User: The target is a response regulatory domain-containing protein from Verrucomicrobiota.

Target sequence: MAEETPSRSHPLALKAVLVVDDDKQLTSALQWILRDENYLVDVAFDGEEALLKVKIHEYDAVICDVMMPRLRGDEFYVQAKKLRPSLANRFIFITGFAADSNIREFLSARRLKHLIKPFPIQELIGCVKELIETKE

Starting nanobody sequence: QVQLVESGGGLVQPGGSLRLSCAASGFTLSSYAVNWYRQVPGQGLEWVTSIYTDGSASYADSVKGRFTVSRDNPKSTVSLQMNSLKPEDTGVYYCMAVGASSSEGLHWGQGTQVTVSS

This is the structural model for those sequences.
Amino acid sequence: MAEETPSRSHPLALKAVLVVDDDKQLTSALQWILRDENYLVDVAFDGEEALLKVKIHEYDAVICDVMMPRLRGDEFYVQAKKLRPSLANRFIFITGFAADSNIREFLSARRLKHLIKPFPIQELIGCVKELIETKE
Amino acid sequence: QVQLVESGGGLVQPGGSLRLSCAASGFTLSSYAVNWYRQVPGQGLEWVTSIYTDGSASYADSVKGRFTVSRDNPKSTVSLQMNSLKPEDTGVYYCMAVGASSSEGLHWGQGTQVTVSS
């Protein structure tokens, strides 16, 4: 730590975002857009794949669909938080308007950030920046 | 400034047909892949079909053989021909354009209602 602690305020240190959604067209688009915002971006197409990535990599934010095959986003959140407790407040959920009532209660009870599909892309970008840039 | 507008929705009986249109203004749609989604009552947003810049297309299994997507680059439009419509096809249909480069971004239309009911 003899370095002027540049790792904490290093302007060239890229933040990492994991996008978890089974929609390949949407995930591809989000990857391009977030990379243009100077983020490192990984993609997972279901909660099981996402959990493997969380085990291996540290992410500054997770954008996660709630309704996915195999492992749902709410189940993934619970397991990801156990593996990396710092992720508890780093999720942005994206969900359809008609999401399951249990999922709506899950999000509300924990005050988790979410956006309803289809969402303005500027709104998602703003949420990511706020989440990442205000947590130092 | 990209603006997408869907049109052509309406009420139709089972077995009927509709043709939806997605029109772009403020840019050349020819450099965009265009996707159709629908929001079915009681469910989330479902991918329906994609048409790529080279004109090739892919379809969800639930619509394959019944729906055909096409593009008319001179008119900056994409069309979705929907045949043999079922009550399960009822929903709000959205188009979404994804540019060839990250700087072009992602744009949604406002949606058009399709209702299939006897």

All structures and binding outcomes discussed here are computed predictions, not measurements.

Binder S101, in CDR3, grazes target W32. What is the predicted verdict on S101->L: tighter, looser or the same binding?

Advisor: Looser, so the starting design remains the baseline. The variant has no reliable docked position, which leaves the cause unclear. Serine may matter more to the loop's shape than to direct contact.

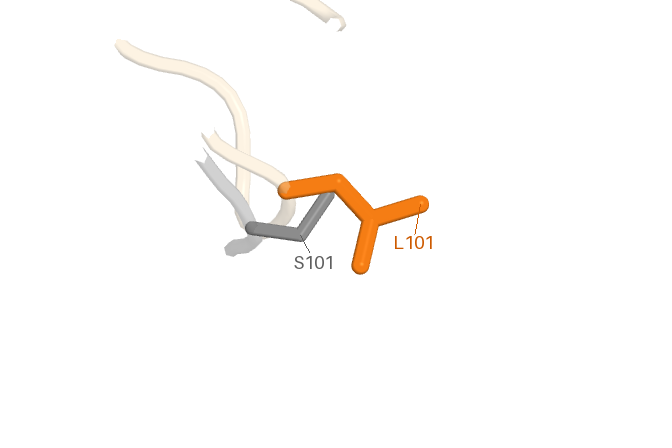
S101->L, with the old side chain gray and the new one orange; target residues, blue in close-ups, are too distant to appear here. Here and below, any dashes link polar atoms that lie close in one sampled model; the description keeps to bonds found in a majority of the models.

User: In CDR3, V98 rests against target A29, and S102 against target D36. Does V98->F/S102->P give the target a stronger predicted partner?

Advisor: No, a weaker one, with no dependable placement. Phenylalanine might crowd the target helix or proline might bend the loop, but their effects cannot be separated.

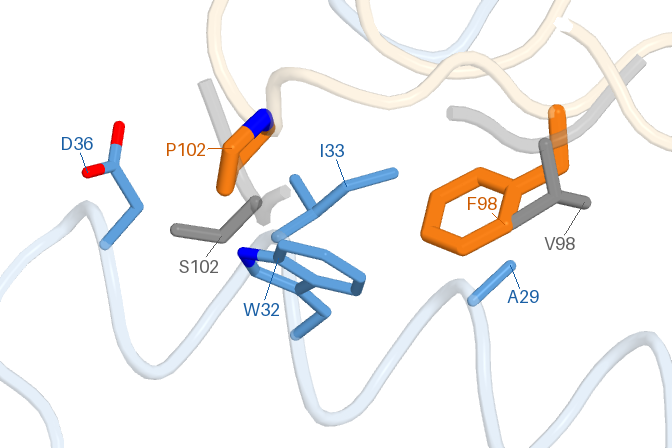
V98->F/S102->P beside target A29, W32, I33 and D36.

User: Binder A100 brushes target W32, and binder S102 meets target D36. Is A100->P/S102->P predicted to strengthen binding?

Advisor: Yes, it is, and this becomes the baseline. P100 still only brushes W32, while P102 lies against both W32 and D36. Prolines restrict the backbone and may hold CDR3 in a suitable shape, though neither earns the credit alone. Since P102 is tolerated here, F98 looks the likelier problem in the previous variant.

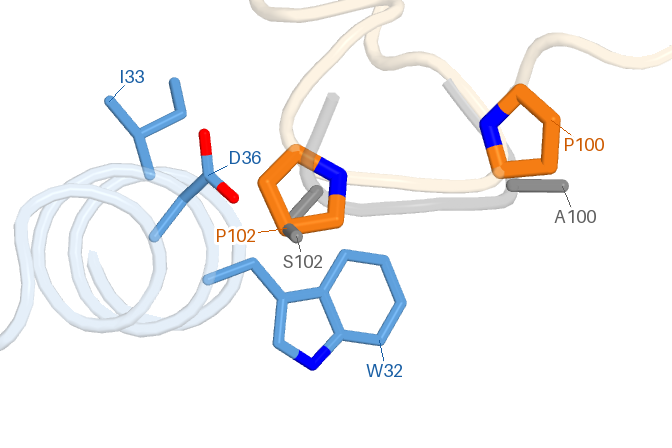
A100->P/S102->P beside target W32, I33 and D36.

User: S103 in CDR3 has no consistent target contact. Evaluate the effect of S103->K on computed affinity.

Advisor: Computed affinity increases, and K103 is carried forward. The lysine has no consistent partner in this model either, so the contacts do not explain the gain.

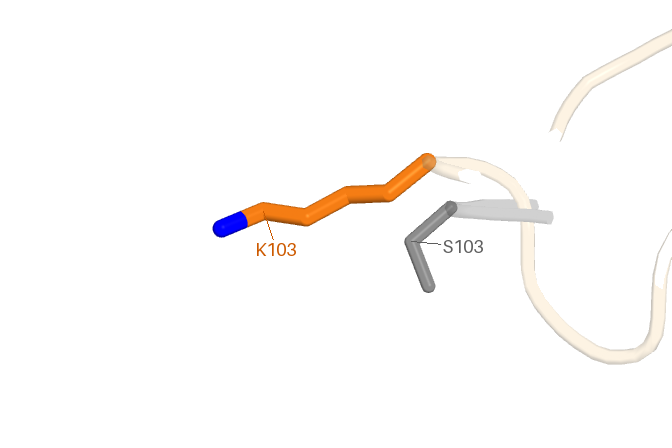
S103->K, with no target residue close enough to draw.

User: Binder S101 still sits at the edge of target W32. Is the S101->Y variant expected to be a stronger binder?

Advisor: No, it is expected to be far weaker, and the baseline stays. Tyrosine makes only the same glancing contact with W32. Its ring apparently adds no useful packing and may disturb the turn between the prolines.

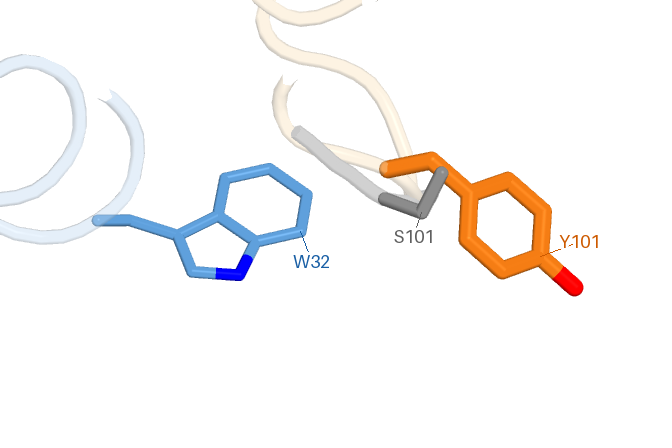
S101->Y beside target W32.

User: In CDR2, S50 skims target Q25 and Y52 hydrogen-bonds to it. In CDR3, G99 and S101 graze target W32. Give a predicted verdict on S50->N/Y52->F/G99->H/S101->K: tighter, looser or the same?

Advisor: Much looser in the prediction, with no trustworthy docking, so none is kept. Phenylalanine lacks tyrosine's hydroxyl, which could cost the bond to Q25, but any of the four mutations may contribute.

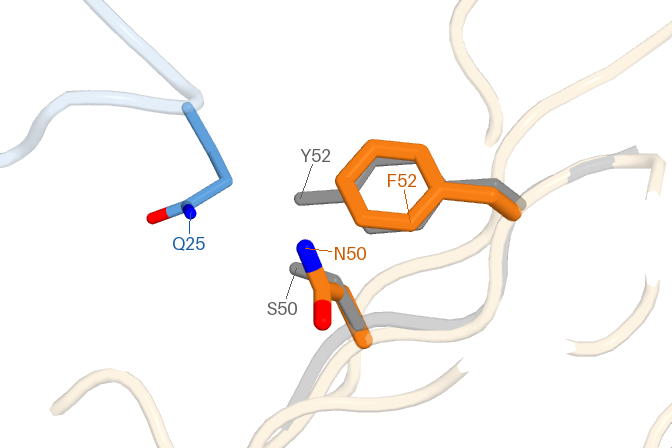
The S50->N/Y52->F portion of the variant, beside target Q25.

User: Could you check whether G99->R alone, replacing the binder glycine that grazes target W32, gives a stronger predicted partner than the baseline?

Advisor: No, a far weaker one, and the modelled complex is uncertain. Glycine stays. It may permit a backbone turn or a close approach that a long side chain obstructs.

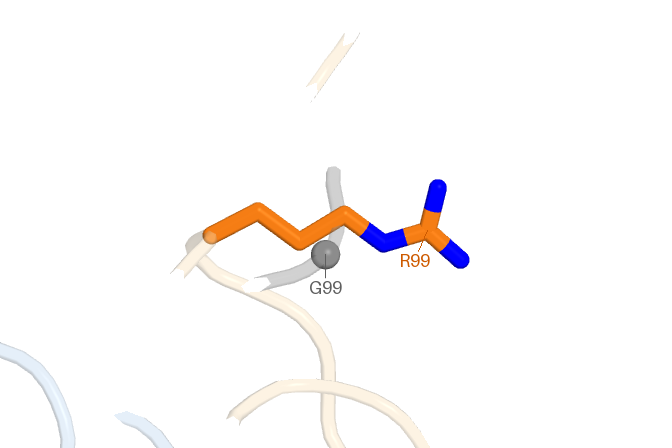
G99->R, with no target residue within drawing range.

User: L106 in CDR3 lightly contacts target L26, A29, I33 and I121. Does L106->V strengthen modelled binding?

Advisor: No, modelled binding gets much weaker, and no convincing bound arrangement emerges. Those target residues form a hydrophobic patch that leucine only just reaches, so the shorter valine probably falls short.

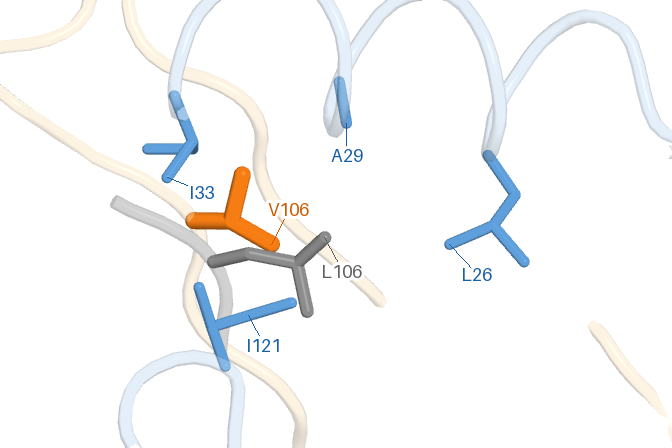
L106->V beside target L26, A29, I33 and I121.

User: Evaluate the predicted effect of S101->N/L106->R, which replaces the binder serine bordering target W32 and the leucine at that patch.

Advisor: Predicted affinity decreases sharply, and the variant cannot be placed with confidence. A charged arginine would plausibly suit the hydrophobic patch poorly, although losing S101 may also hurt. The baseline holds.

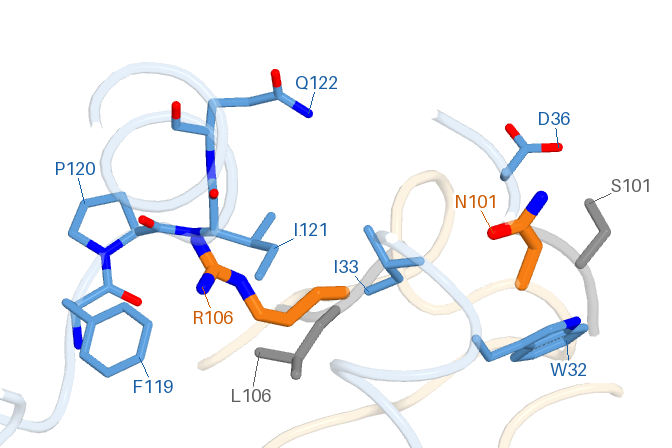
S101->N/L106->R laid onto the earlier design's pose, near target residues including W32, I33, F119 and I121.

User: E104 in CDR3 makes no lasting contact with the target. Is the E104->D variant a stronger binder in the predictions?

Advisor: Yes, it is predicted to be stronger and becomes the baseline. Aspartate makes no lasting contact either, so the reason is not evident. Holding the same charge on a shorter side chain might subtly reposition the loop.

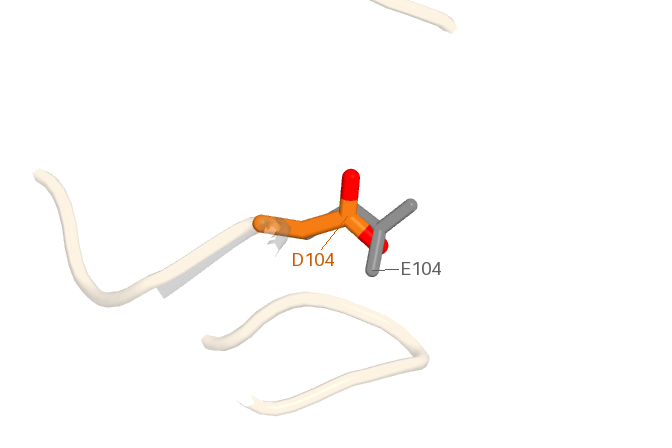
E104->D, with no target residue near enough to show.

User: In this baseline, binder V98 leans on target A29 and W32, binder G99 and S101 skim W32, and binder K103 now forms a salt bridge with target D36. Is V98->W/G99->M/S101->V/K103->Y predicted to be tighter, looser or the same?

Advisor: Much looser, without a credible predicted complex, so it is dropped. Tyrosine cannot keep the salt bridge, and the other three mutations add bulk near W32. Either could matter, and no single cause is isolated.

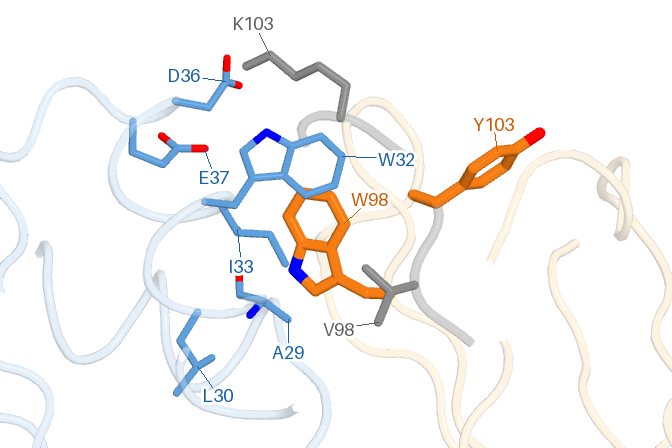
V98->W/K103->Y from the variant laid onto the earlier design's pose, near target residues including A29, W32, D36 and E37.

User: Binder G105 brushes target I33, while V98, G99 and S101 have the contacts just described. Does V98->G/G99->S/S101->A/G105->R give the target a stronger predicted partner?

Advisor: No, a far weaker one, whose position on the target is unresolved. Removing the valine side chain probably sacrifices packing, and replacing two glycines may strain CDR3. The baseline is unchanged.

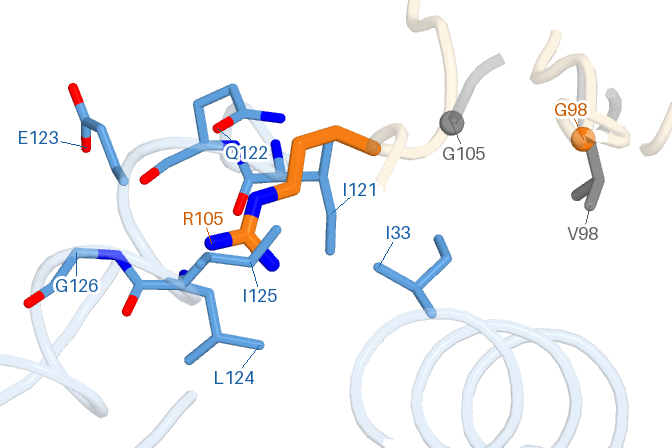
V98->G/G105->R from the variant laid onto the earlier design's pose, near target I33 and I121 through G126.

User: Binder P100 has only marginal contact with target W32. Does P100->L strengthen computed binding?

Advisor: No, computed binding gets weaker, so proline stays. Leucine loses even that marginal contact. This fits the idea that P100 helps by shaping the loop.

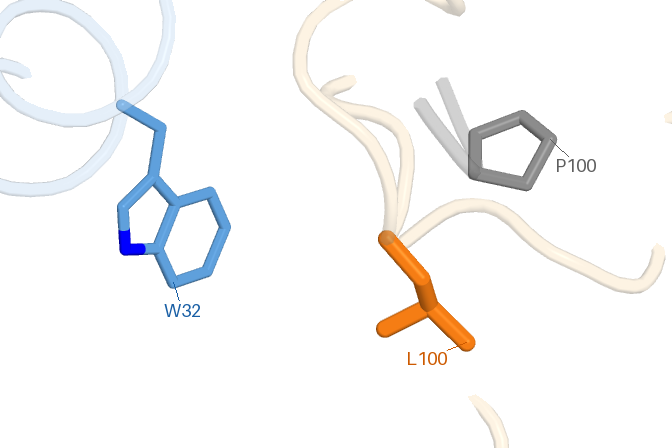
P100->L beside target W32.

User: Binder A33, in CDR1, has no regular target contact, and binder Y52 now just skims target Q25. In CDR3, V98 meets target A29 and W32, and L106 sits against target I33 and I121. Evaluate the predicted effect of A33->I/Y52->N/V98->I/L106->F.

Advisor: Predicted affinity increases, and all four mutations join the baseline. Binder I33 and N52 make no regular target contact, and I98 keeps valine's partners. F106 nestles against target L26, A29, L30, I33, F119 and I121. Fuller coverage of this hydrophobic patch by the aromatic ring is the likeliest explanation, though the mutation is not tested alone.

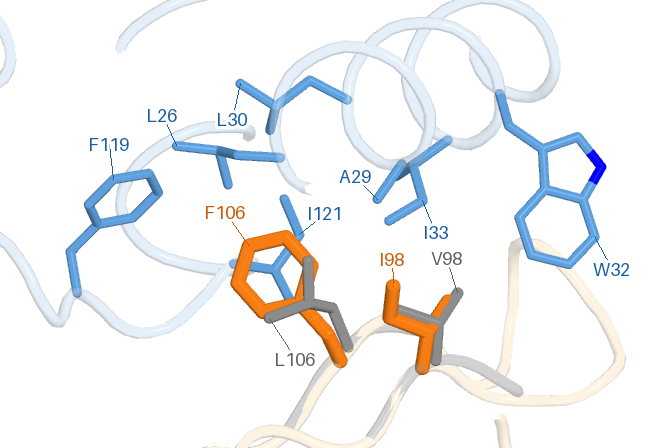
The V98->I/L106->F portion of the variant, beside target L26, A29, L30, W32, I33, F119 and I121.

User: T53 in CDR2 lacks a stable target contact, binder P100 grazes target W32, and I98 and F106 sit as you describe. Is T53->I/I98->L/P100->K/F106->L expected to be a stronger binder?

Advisor: No, it is expected to be far weaker and is not kept. I53 gains no stable contact, and K100 still only grazes W32. L98 keeps target A29 but loses W32. L106 loses target L30 and F119 and only lightly meets the rest of the patch. Thinner hydrophobic packing and the missing proline probably both contribute.

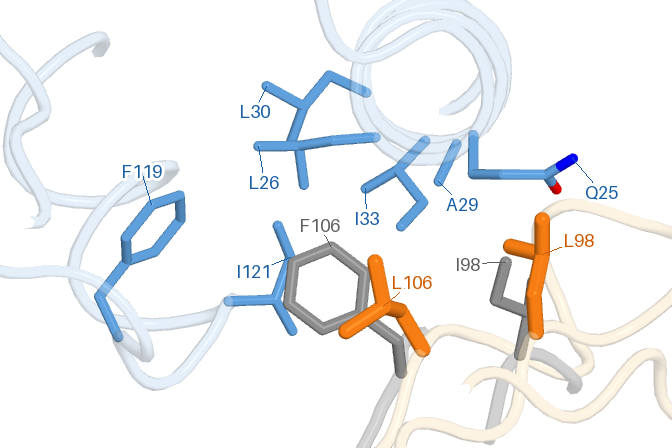
The I98->L/F106->L portion of the variant, near target residues including L26, A29, L30, I33, F119 and I121.

User: Which design comes out best overall?

Advisor: The one carrying A33->I/Y52->N/V98->I/A100->P/S102->P/S103->K/E104->D/L106->F. It is predicted to bind far better than the starting design, with a confidently modelled interface.

Its sequence: QVQLVESGGGLVQPGGSLRLSCAASGFTLSSYIVNWYRQVPGQGLEWVTSINTDGSASYADSVKGRFTVSRDNPKSTVSLQMNSLKPEDTGVYYCMAIGPSPKDGFHWGQGTQVTVSS

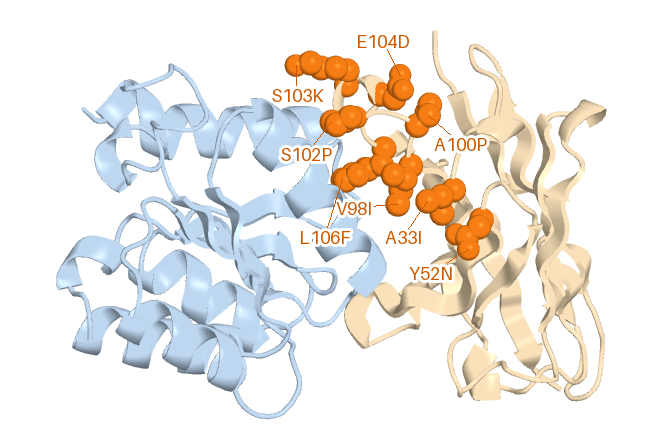
The whole final complex, with the target pale blue, the binder pale orange and side chains that differ from the start as orange spheres.

User: What does this target want from a binder?

Advisor: The predictions favor hydrophobic packing against its helical surface, with a polar rim. Binder position 106 suits a large nonpolar side chain, with phenylalanine covering the patch around target L30, I33, F119 and I121. Position 98 suits a beta-branched isoleucine or valine against target A29 and W32. P102 rests on target W32 and D36, and K103 supplies a positive charge for D36. G99, P100, S101 and D104 are favored despite little or no contact, perhaps for loop shape.

Unchanged binder residues carry the rest, though no variant tests alternatives. N35 and W47 lie against target Q25, and Y37 hydrogen-bonds to target D23. L45, Y94 and W108 gather around target P118, with L45 also meeting target K117. Q39 and W108 hydrogen-bond to the target backbone at G96 and F119, respectively.

The predictions argue against shrinking position 106, putting bulky residues at 99 or 101, or giving up P100. A charge at 106 and an aromatic ring or glycine at 98 also look unfavorable, although that evidence comes only from combined mutations.